How does a binder grip a surface that mixes hydrophobic side chains, exposed backbone and a scattering of arginines? The first need covering, the second needs well-placed hydrogen-bond partners, and each arginine offers both a positive charge and a long stem to pack against. That was the problem facing a nanobody directed at an HTH HARE-type domain-containing protein from Acidimicrobiales.

Target sequence: MEPMPIRGLLLRRAVLGVLLRERGSMTVAEVVSELHARGVTTSAATHKPPNAVVADLLGYQVRIGRVVRIRRGVYSAMPAAFSRTTKWRCLHWQDGLPTSHEF

Starting nanobody: QVQLQESGGGLVQAGGSLRLSCAASAATFRVIAMGWYRQAPGKERAAAAAATEDGDKNAADSVKGRFTISRDNAKNTVYLQMNSLKPEDTAVYYCAALVDVGGNRDYWGQGTQVTVSS

Co-folded model of the target and the binder:
Amino acid sequence: MEPMPIRGLLLRRAVLGVLLRERGSMTVAEVVSELHARGVTTSAATHKPPNAVVADLLGYQVRIGRVVRIRRGVYSAMPAAFSRTTKWRCLHWQDGLPTSHEF
Amino acid sequence: QVQLQESGGGLVQAGGSLRLSCAASAATFRVIAMGWYRQAPGKERAAAAAATEDGDKNAADSVKGRFTISRDNAKNTVYLQMNSLKPEDTAVYYCAALVDVGGNRDYWGQGTQVTVSS
Repeated sequence: MEPMPIRGLLLRRAVLGVLLRERGSMTVAEVVSELHARGVTTSAATHKPPNAVVADLLGYQVRIGRVVRIRRGVYSAMPAAFSRTTKWRCLHWQDGLPTSHEF
Repeated sequence: QVQLQESGGGLVQAGGSLRLSCAASAATFRVIAMGWYRQAPGKERAAAAAATEDGDKNAADSVKGRFTISRDNAKNTVYLQMNSLKPEDTAVYYCAALVDVGGNRDYWGQGTQVTVSS
């Protein structure tokens, strides 16, 4: 079964939500693996592999302070750097996925 | 068990400098990263600068070249040297730390006010 491609705001929330639920650090590959386990992946429209898309996304999140790069390729969230609303949306990112009855 | 103590805030004229410091009391826990966040009235908390245990550093674009972070791992202390201060740097500055307590947990100071008058 192929994972559903997601992008944009939903992908950002998914990546951040995965990190927020993790109590430790995660590599980029571990983040991608968790997305795949949840039935989603990055969009093929960029022609980049999922690891590259997620790494680029996390780089920006480090610059704005929502994520810390522990060392090369290893990240952890800073939960109190999120507003309450943004944190909730990231933790509940799966609520934004379409269901079969939603077309 | 983990506490952060901030100091160095205050009132300064535009163009001036301040040095913030923050010490983490973390007992035997490993302090993975420390940094400074700031929150201006009516705005969300935003990163200013951070330093990791391994010496990696980053700073927000709005403060690059003006703010310098340094970290003393032996003392679990981080410093923020703030130069060429502008009125828009006025904010509460929070020290934050990421600490391995059997899982990663973020800890935050109470904040120190920095006010830059024109």

Every structure and binding effect here was predicted by computation, not measured. Residues are numbered sequentially along each chain, without an antibody numbering scheme. A script chose the edits, always applying them to the best nanobody so far, called the template.

At the start, the binder's CDR3 loop placed L98 against target I70 and M78, N104 beside target R23 to S25, and D106 along target M78 to A80. Its framework contributed Y37, R45 and W108.

## Trial 1: Positions 32 and 106

I32Y+D106L was predicted to be severely damaging. In the template, the binder's CDR1 residue I32 rested on target I70, while D106 packed against target M78 and P79 and hydrogen-bonded to the backbone of A80. The variant had no reliable binding pose. A leucine side chain cannot form that bond, but either edit could have been responsible.

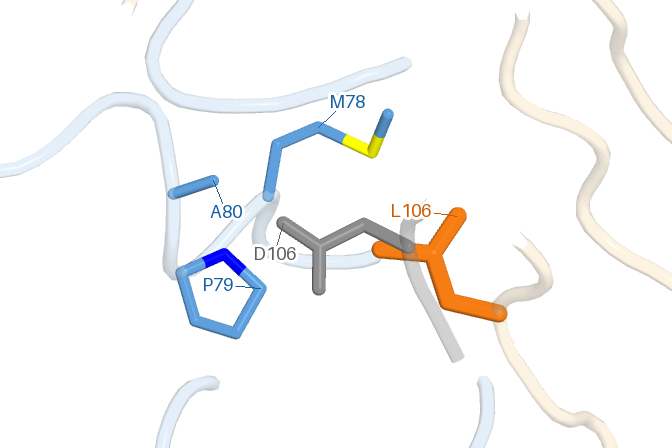
D106L is shown with the old side chain in gray, the new one in orange, and target M78, P79 and A80 in blue. Here and below, any dashes link polar atoms that lie close in one sampled model; a bond that most other predictions lack is treated as absent in the text.

## Trial 2: Positions 52 and 106

The prediction for T52E+D106M was also strongly damaging. T52, in the binder's CDR2, had only grazed the target strand from V68 to I70. Methionine kept a flexible chain at 106 but gave up the carboxylate. The complex could not be modelled with confidence, so the new contacts were unknown.

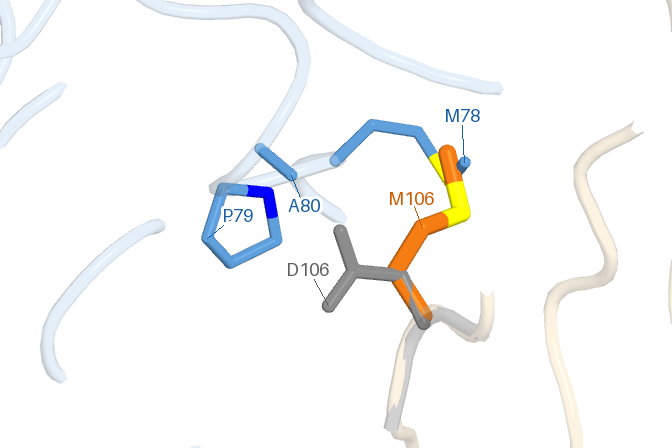
D106M is overlaid on the template's pose beside target M78, P79 and A80.

## Trial 3: Positions 54 and 106

D54P+D106N was predicted to be highly damaging. The binder's D54 had lightly touched target I70 and R71, and no dependable pose emerged after the edits. Proline may have distorted CDR2, or position 106 may have needed more than asparagine's neutral imitation of aspartate.

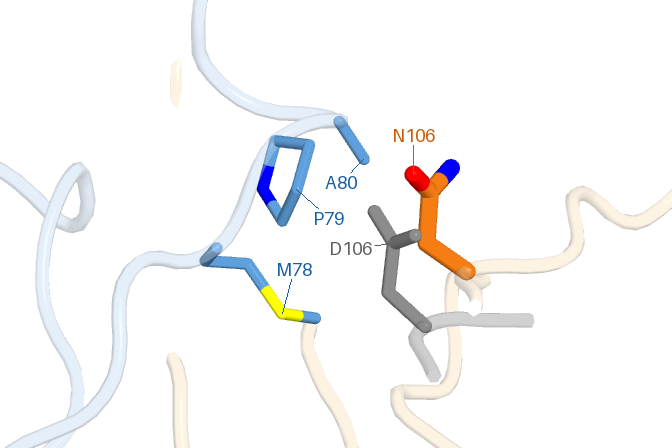
D106N appears with target M78, P79 and A80.

## Trial 4: Positions 32 and 104

Two aromatic edits, I32F+N104H, were predicted to be severely damaging. The binder's N104 had shared a backbone hydrogen bond with target R23, lain against G24, and hydrogen-bonded to S25 and S76. Without a trustworthy pose, there were no new contacts to show which ring caused the trouble.

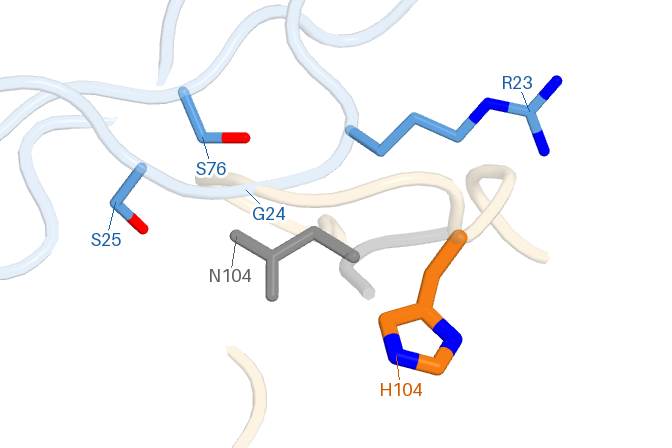
N104H is superimposed on the template's pose near target R23, G24, S25 and S76.

## Trial 5: Edits in all three loops

I32V+D54E+L98M+G103I was predicted to be damaging. On the binder, V32 still met target I70, while E54, I103 and N58 gained packing on target R71, R23 and V62, respectively. However, M98 kept target M78 but lost I70, and the binder's N104 lost its hydrogen bond to target S25. Those losses may have outweighed the added packing.

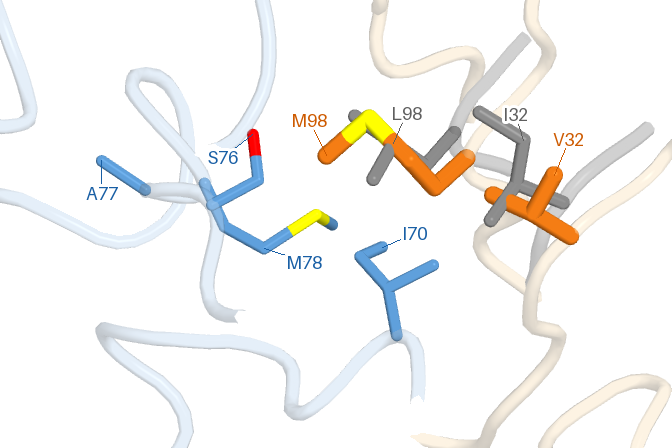
L98M and I32V are shown with target I70, S76, A77 and M78.

## Trial 6: Along CDR3

Together, A96Q+L98S+N104Y+D106L were predicted to be strongly damaging. The binder's A96 had brushed target M78, and L98 had covered both I70 and M78. No convincing pose remained. Placing polar groups beside that hydrophobic patch, while removing the aspartate near the target backbone, plausibly mismatched the chemistry in both places.

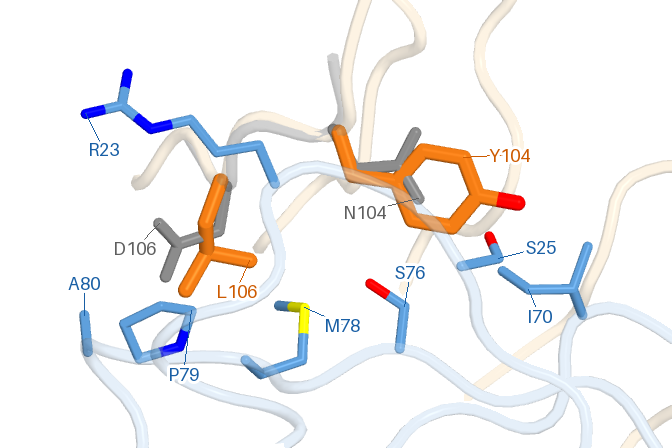
N104Y and D106L are laid onto the template's pose with target R23, S25, I70, S76 and M78 to A80.

## Trial 7: Positions 32 and 58

For I32P+N58Y, the predicted effect was severely damaging. The binder's I32 had leaned on target I70, whereas N58 scarcely reached target V62. Proline might have reshaped CDR1, but the variant's placement was too uncertain for contacts to explain the result.

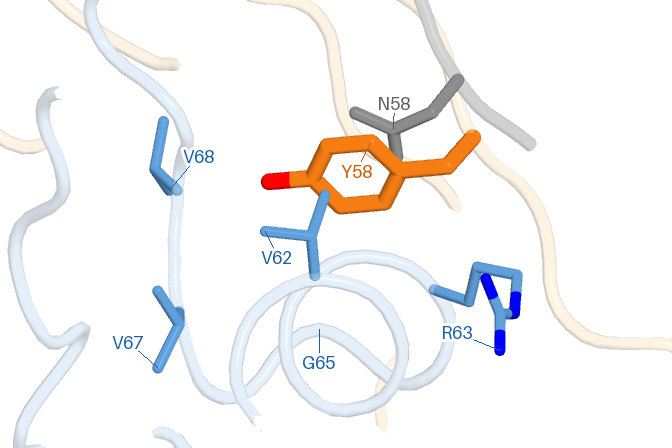
N58Y is drawn among target V62, R63, G65, V67 and V68.

## Trial 8: Positions 54, 97, 98 and 106

D54Y+A97G+L98F+D106E was predicted to be highly damaging. The binder's D54 and A97 had made only glancing contacts, while L98 and D106 both sat against target M78. Enlarging that pair could have crowded the methionine, and glycine could have loosened the base of CDR3. No reliable pose was available to check either idea.

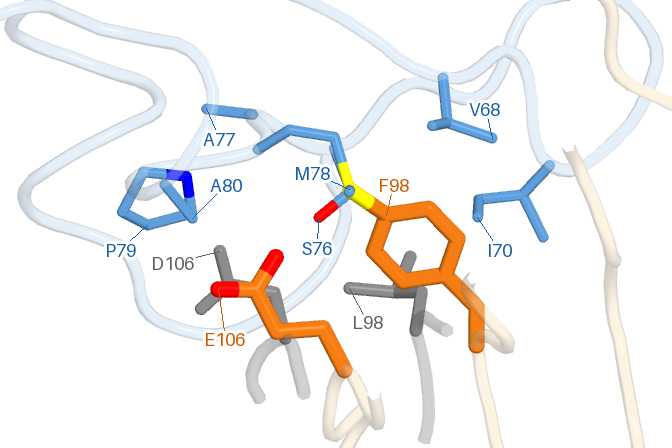
L98F and D106E appear beside target V68, I70 and S76 to A80.

## Trial 9: Positions 58 and 106

The pair N58S+D106E was predicted to be damaging. Serine, like asparagine, hardly touched target V62. Glutamate kept the hydrogen bond to the backbone of target A80 and packed along M78 to A80, but the binder's R45 lost its own bond to A80. One extra methylene may have been enough to disturb a neighbour. The starting nanobody remained the template.

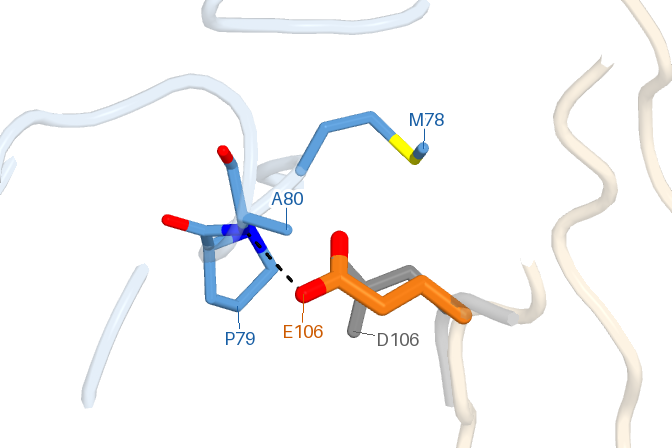
D106E is shown against target M78, P79 and A80.

## Trial 10: Positions 28, 56, 58 and 104

T28P+D56Y+N58F+N104W was predicted to be advantageous. In the binder's CDR2, D56 had barely reached target R71, but Y56 lay along R69, I70 and R71. F58 turned a glancing contact with target V62 into packing. In CDR3, W104 kept the backbone bond to target R23 and traded the hydrogen bonds to S25 and S76 for broad packing over R23, G24, S25, I70 and S76. Binder position 28 had no steady contact before or after.

Elsewhere, the binder's E44 gained a hydrogen bond to target Y60, and R45 gained packing and a backbone bond at target A81. Binder I32 lost its packing on target I70, and Y37 lost its bond to target G65 and its packing on M78.

Flat aromatic rings suit both hydrophobic side chains and arginine stems, which may explain the gain, though no single edit could be credited. All four were carried into the new template.

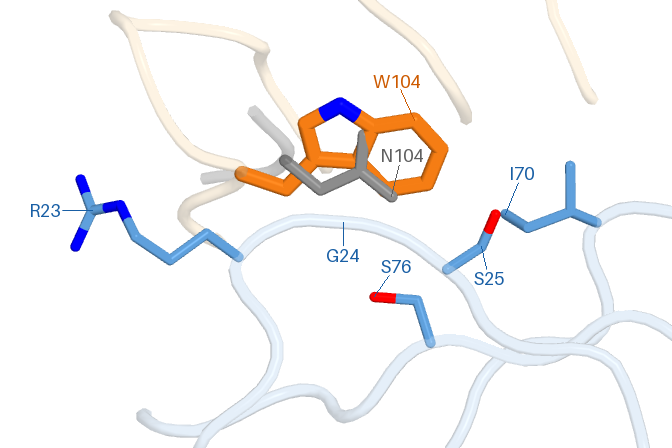
N104W is shown with target R23, G24, S25, I70 and S76.

## Trial 11: Positions 56 and 106

Against this template, Y56W+D106V was predicted to be severely damaging. The binder's Y56 had covered target R69 to R71, and D106 had bonded to the backbone of target A80. The variant could not be placed reliably. Valine's side chain cannot supply that bond, and tryptophan may have fitted the strand poorly.

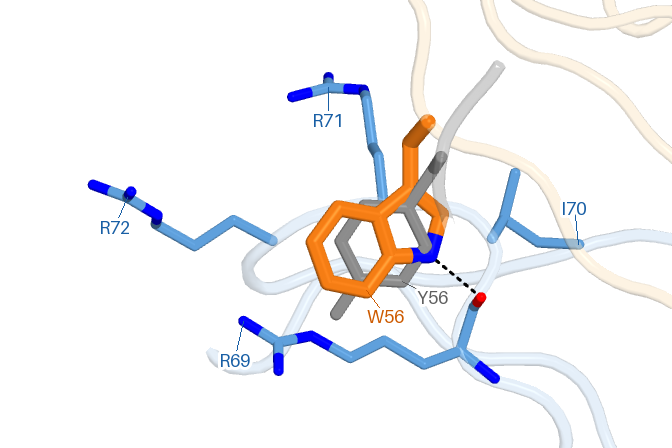
Y56W appears alongside target R69, I70, R71 and R72.

## Trial 12: Positions 58 and 102

F58I+G102R came out as damaging in the prediction. Where the binder's F58 had packed against target V62, I58 only skimmed V62 and R69. Binder R102 gained a hydrogen bond through its backbone to target R23, but also brought a positive charge near that arginine. Looser packing, charge repulsion or both could have been the cost.

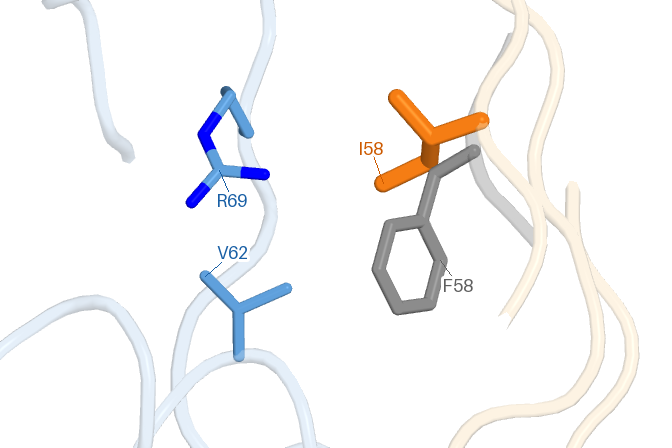
F58I is drawn with target V62 and R69.

## Trial 13: Positions 32, 54, 56 and 104

I32Y+D54L+Y56W+W104Y was predicted to be strongly damaging. In this template the binder's D54 formed a salt bridge with target R71, which leucine cannot do. Both broadly packed rings, Y56 and W104, changed shape as well, and the lightly engaged I32 grew. With no credible pose, these effects could not be separated.

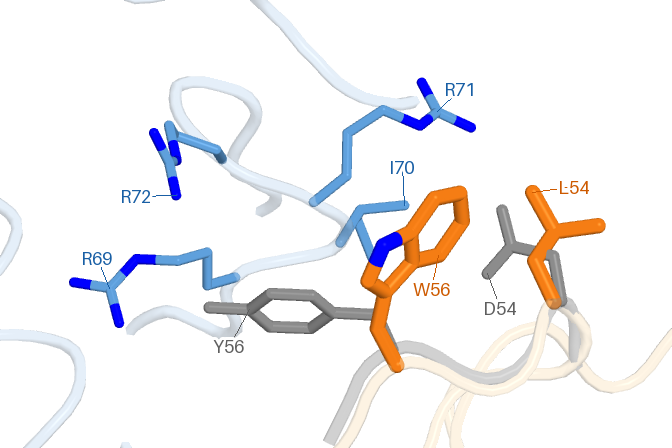
Y56W and D54L are overlaid on the template's pose beside target R69 to R72.

## Trial 14: Positions 54, 56, 103 and 106

A severely damaging effect was predicted for D54F+Y56S+G103A+D106E. The binder's F54 packed on target I70 in place of the salt bridge to R71, and S56 barely reached the strand that tyrosine had covered. E106 kept its bond to target A80 but packed only on P79.

Binder E44 and R45 also lost their hydrogen bonds to target Y60 and A81. New packing, including binder A103 on target R23 and binder I32 on target I70, apparently did not compensate.

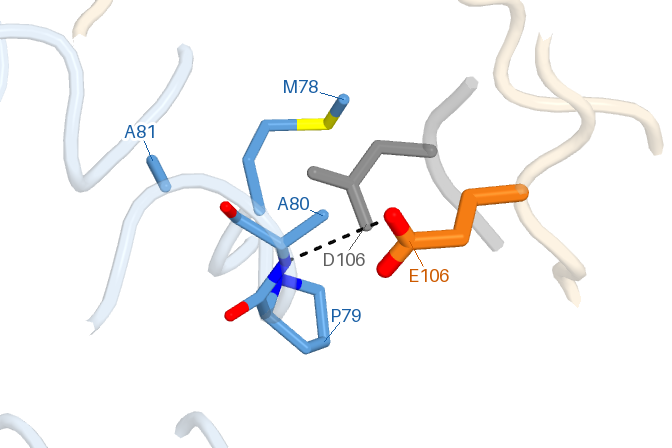
D106E is shown beside target M78, P79, A80 and A81.

## Trial 15: Positions 58 and 105

F58T+R105D was predicted to be advantageous. The binder's R105 had made no steady target contact, whereas D105 formed a salt bridge with target R23. Threonine at 58 gave up target V62 and packed on R69 instead. Binder Y37 and L98 gained packing on target M78, as did binder E44 on target I64.

Reversing a charge beside an arginine offered a plausible explanation, although the two edits were not tested apart. Packing on target V62 was evidently dispensable in this setting. Both edits joined the template.

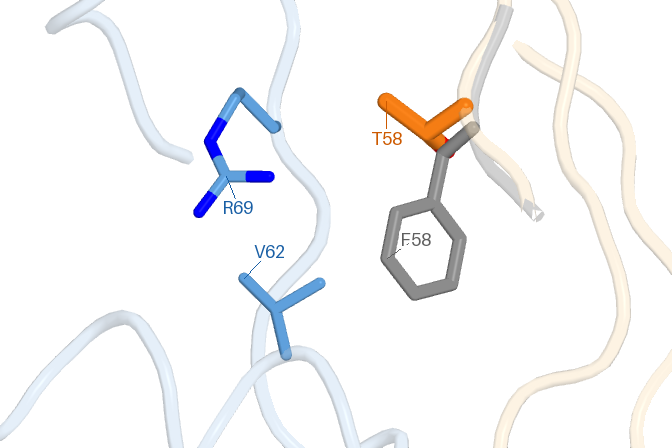
F58T appears with target V62 and R69.

## Trial 16: Positions 50, 54, 56 and 106

The set A50G+D54E+Y56F+D106I was predicted to be highly damaging. The binder's A50 had just brushed target V68, while D54 and Y56 both engaged target R71. Those edits were chemically modest, but isoleucine removed the carboxylate beside target A80. That made D106I a reasonable suspect, though there was no dependable pose to confirm it.

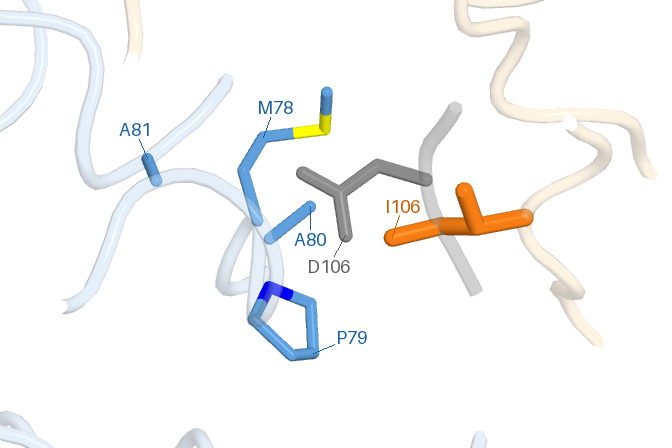
D106I is drawn next to target M78, P79, A80 and A81.

## Trial 17: Positions 50, 56, 98 and 103

A50P+Y56Q+L98D+G103I was predicted to be severely damaging. The binder's L98 had rested on target M78, and Y56 on target R69 to R71. The variant found no reliable placement. A charge beside methionine, the missing ring and a proline constraining CDR2 could each have contributed.

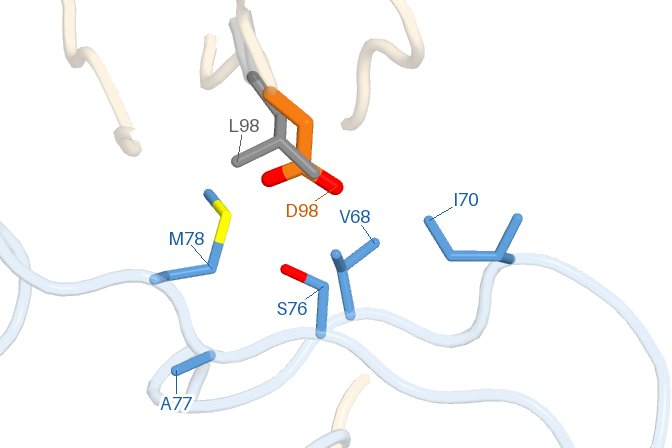
L98D is superimposed on the template's pose near target V68, I70 and S76 to M78.

## Trial 18: Positions 56 and 104

Y56D+W104N, which restored two starting residues, was predicted to be strongly damaging. The binder's D56 formed a salt bridge with target R69, and N104 kept the backbone bond to target R23, packed on G24 and bonded to S76. Yet the broad packing of both rings was gone.

Binder I32, Y37 and W108 picked up contacts, while E44 lost target Y60 and I64, and R45 lost its bond to target A81. As a pair, the rings seemed to be worth more than the polar contacts that replaced them.

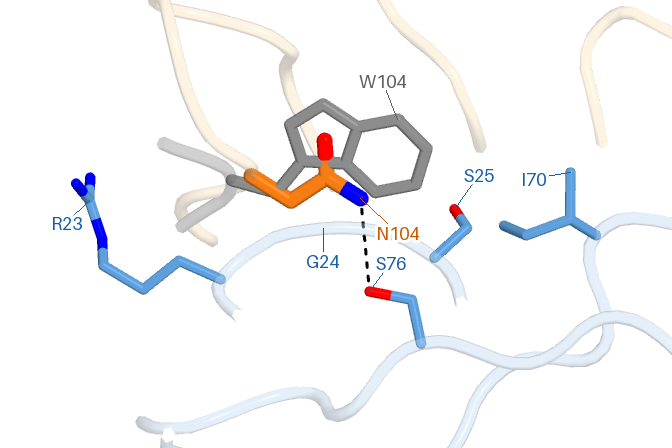
W104N is shown among target R23, G24, S25, I70 and S76.

## The resulting design

The best design was the template from trial 15, which differed from the start by T28P+D56Y+N58T+N104W+R105D. Together these edits were predicted to be strongly advantageous, and the interface was modelled with confidence.

Final nanobody: QVQLQESGGGLVQAGGSLRLSCAASAAPFRVIAMGWYRQAPGKERAAAAAATEDGYKTAADSVKGRFTISRDNAKNTVYLQMNSLKPEDTAVYYCAALVDVGGWDDYWGQGTQVTVSS

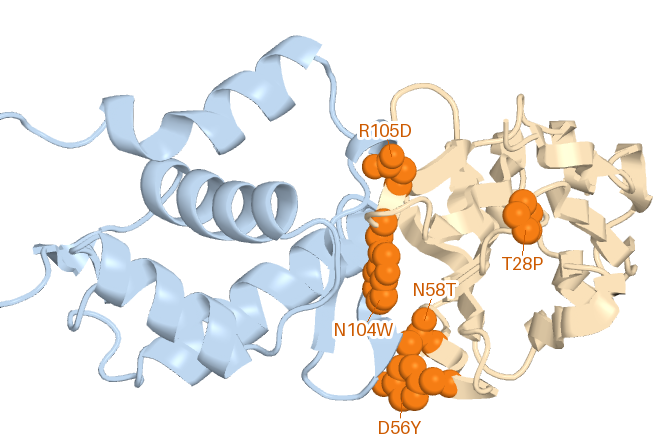
The whole final complex shows the target in pale blue and the binder in pale orange, with side chains that differ from the start as orange spheres.

## What this target wants

The predictions favored aromatic rings with acidic neighbours. Binder Y56 covered target R69 to R71 while D54 paired with target R71. Likewise, binder W104 spanned target R23 to S25, I70 and S76 while D105 paired with target R23. At binder position 58, a small threonine against target R69 sufficed.

Around target M78 to A81, they favored keeping the binder's hydrophobic L98, aromatic Y37 and W108, and short, hydrogen-bonding D106. The binder's framework extended the interface, with E44 bonding to target Y60, R45 to the backbone of target I64 and A81, and A47 to the backbone of target R63.

They disfavored every variant that replaced binder I32, D54, L98 or D106, even conservatively, and every one that replaced Y56 or W104 once these were in place. Because edits always came in groups, those warnings apply most firmly to the combinations tried. Overall, the predictions favored keeping the aspartate at the target's exposed backbone, covering its arginine stems with rings, and meeting their charges from adjacent positions.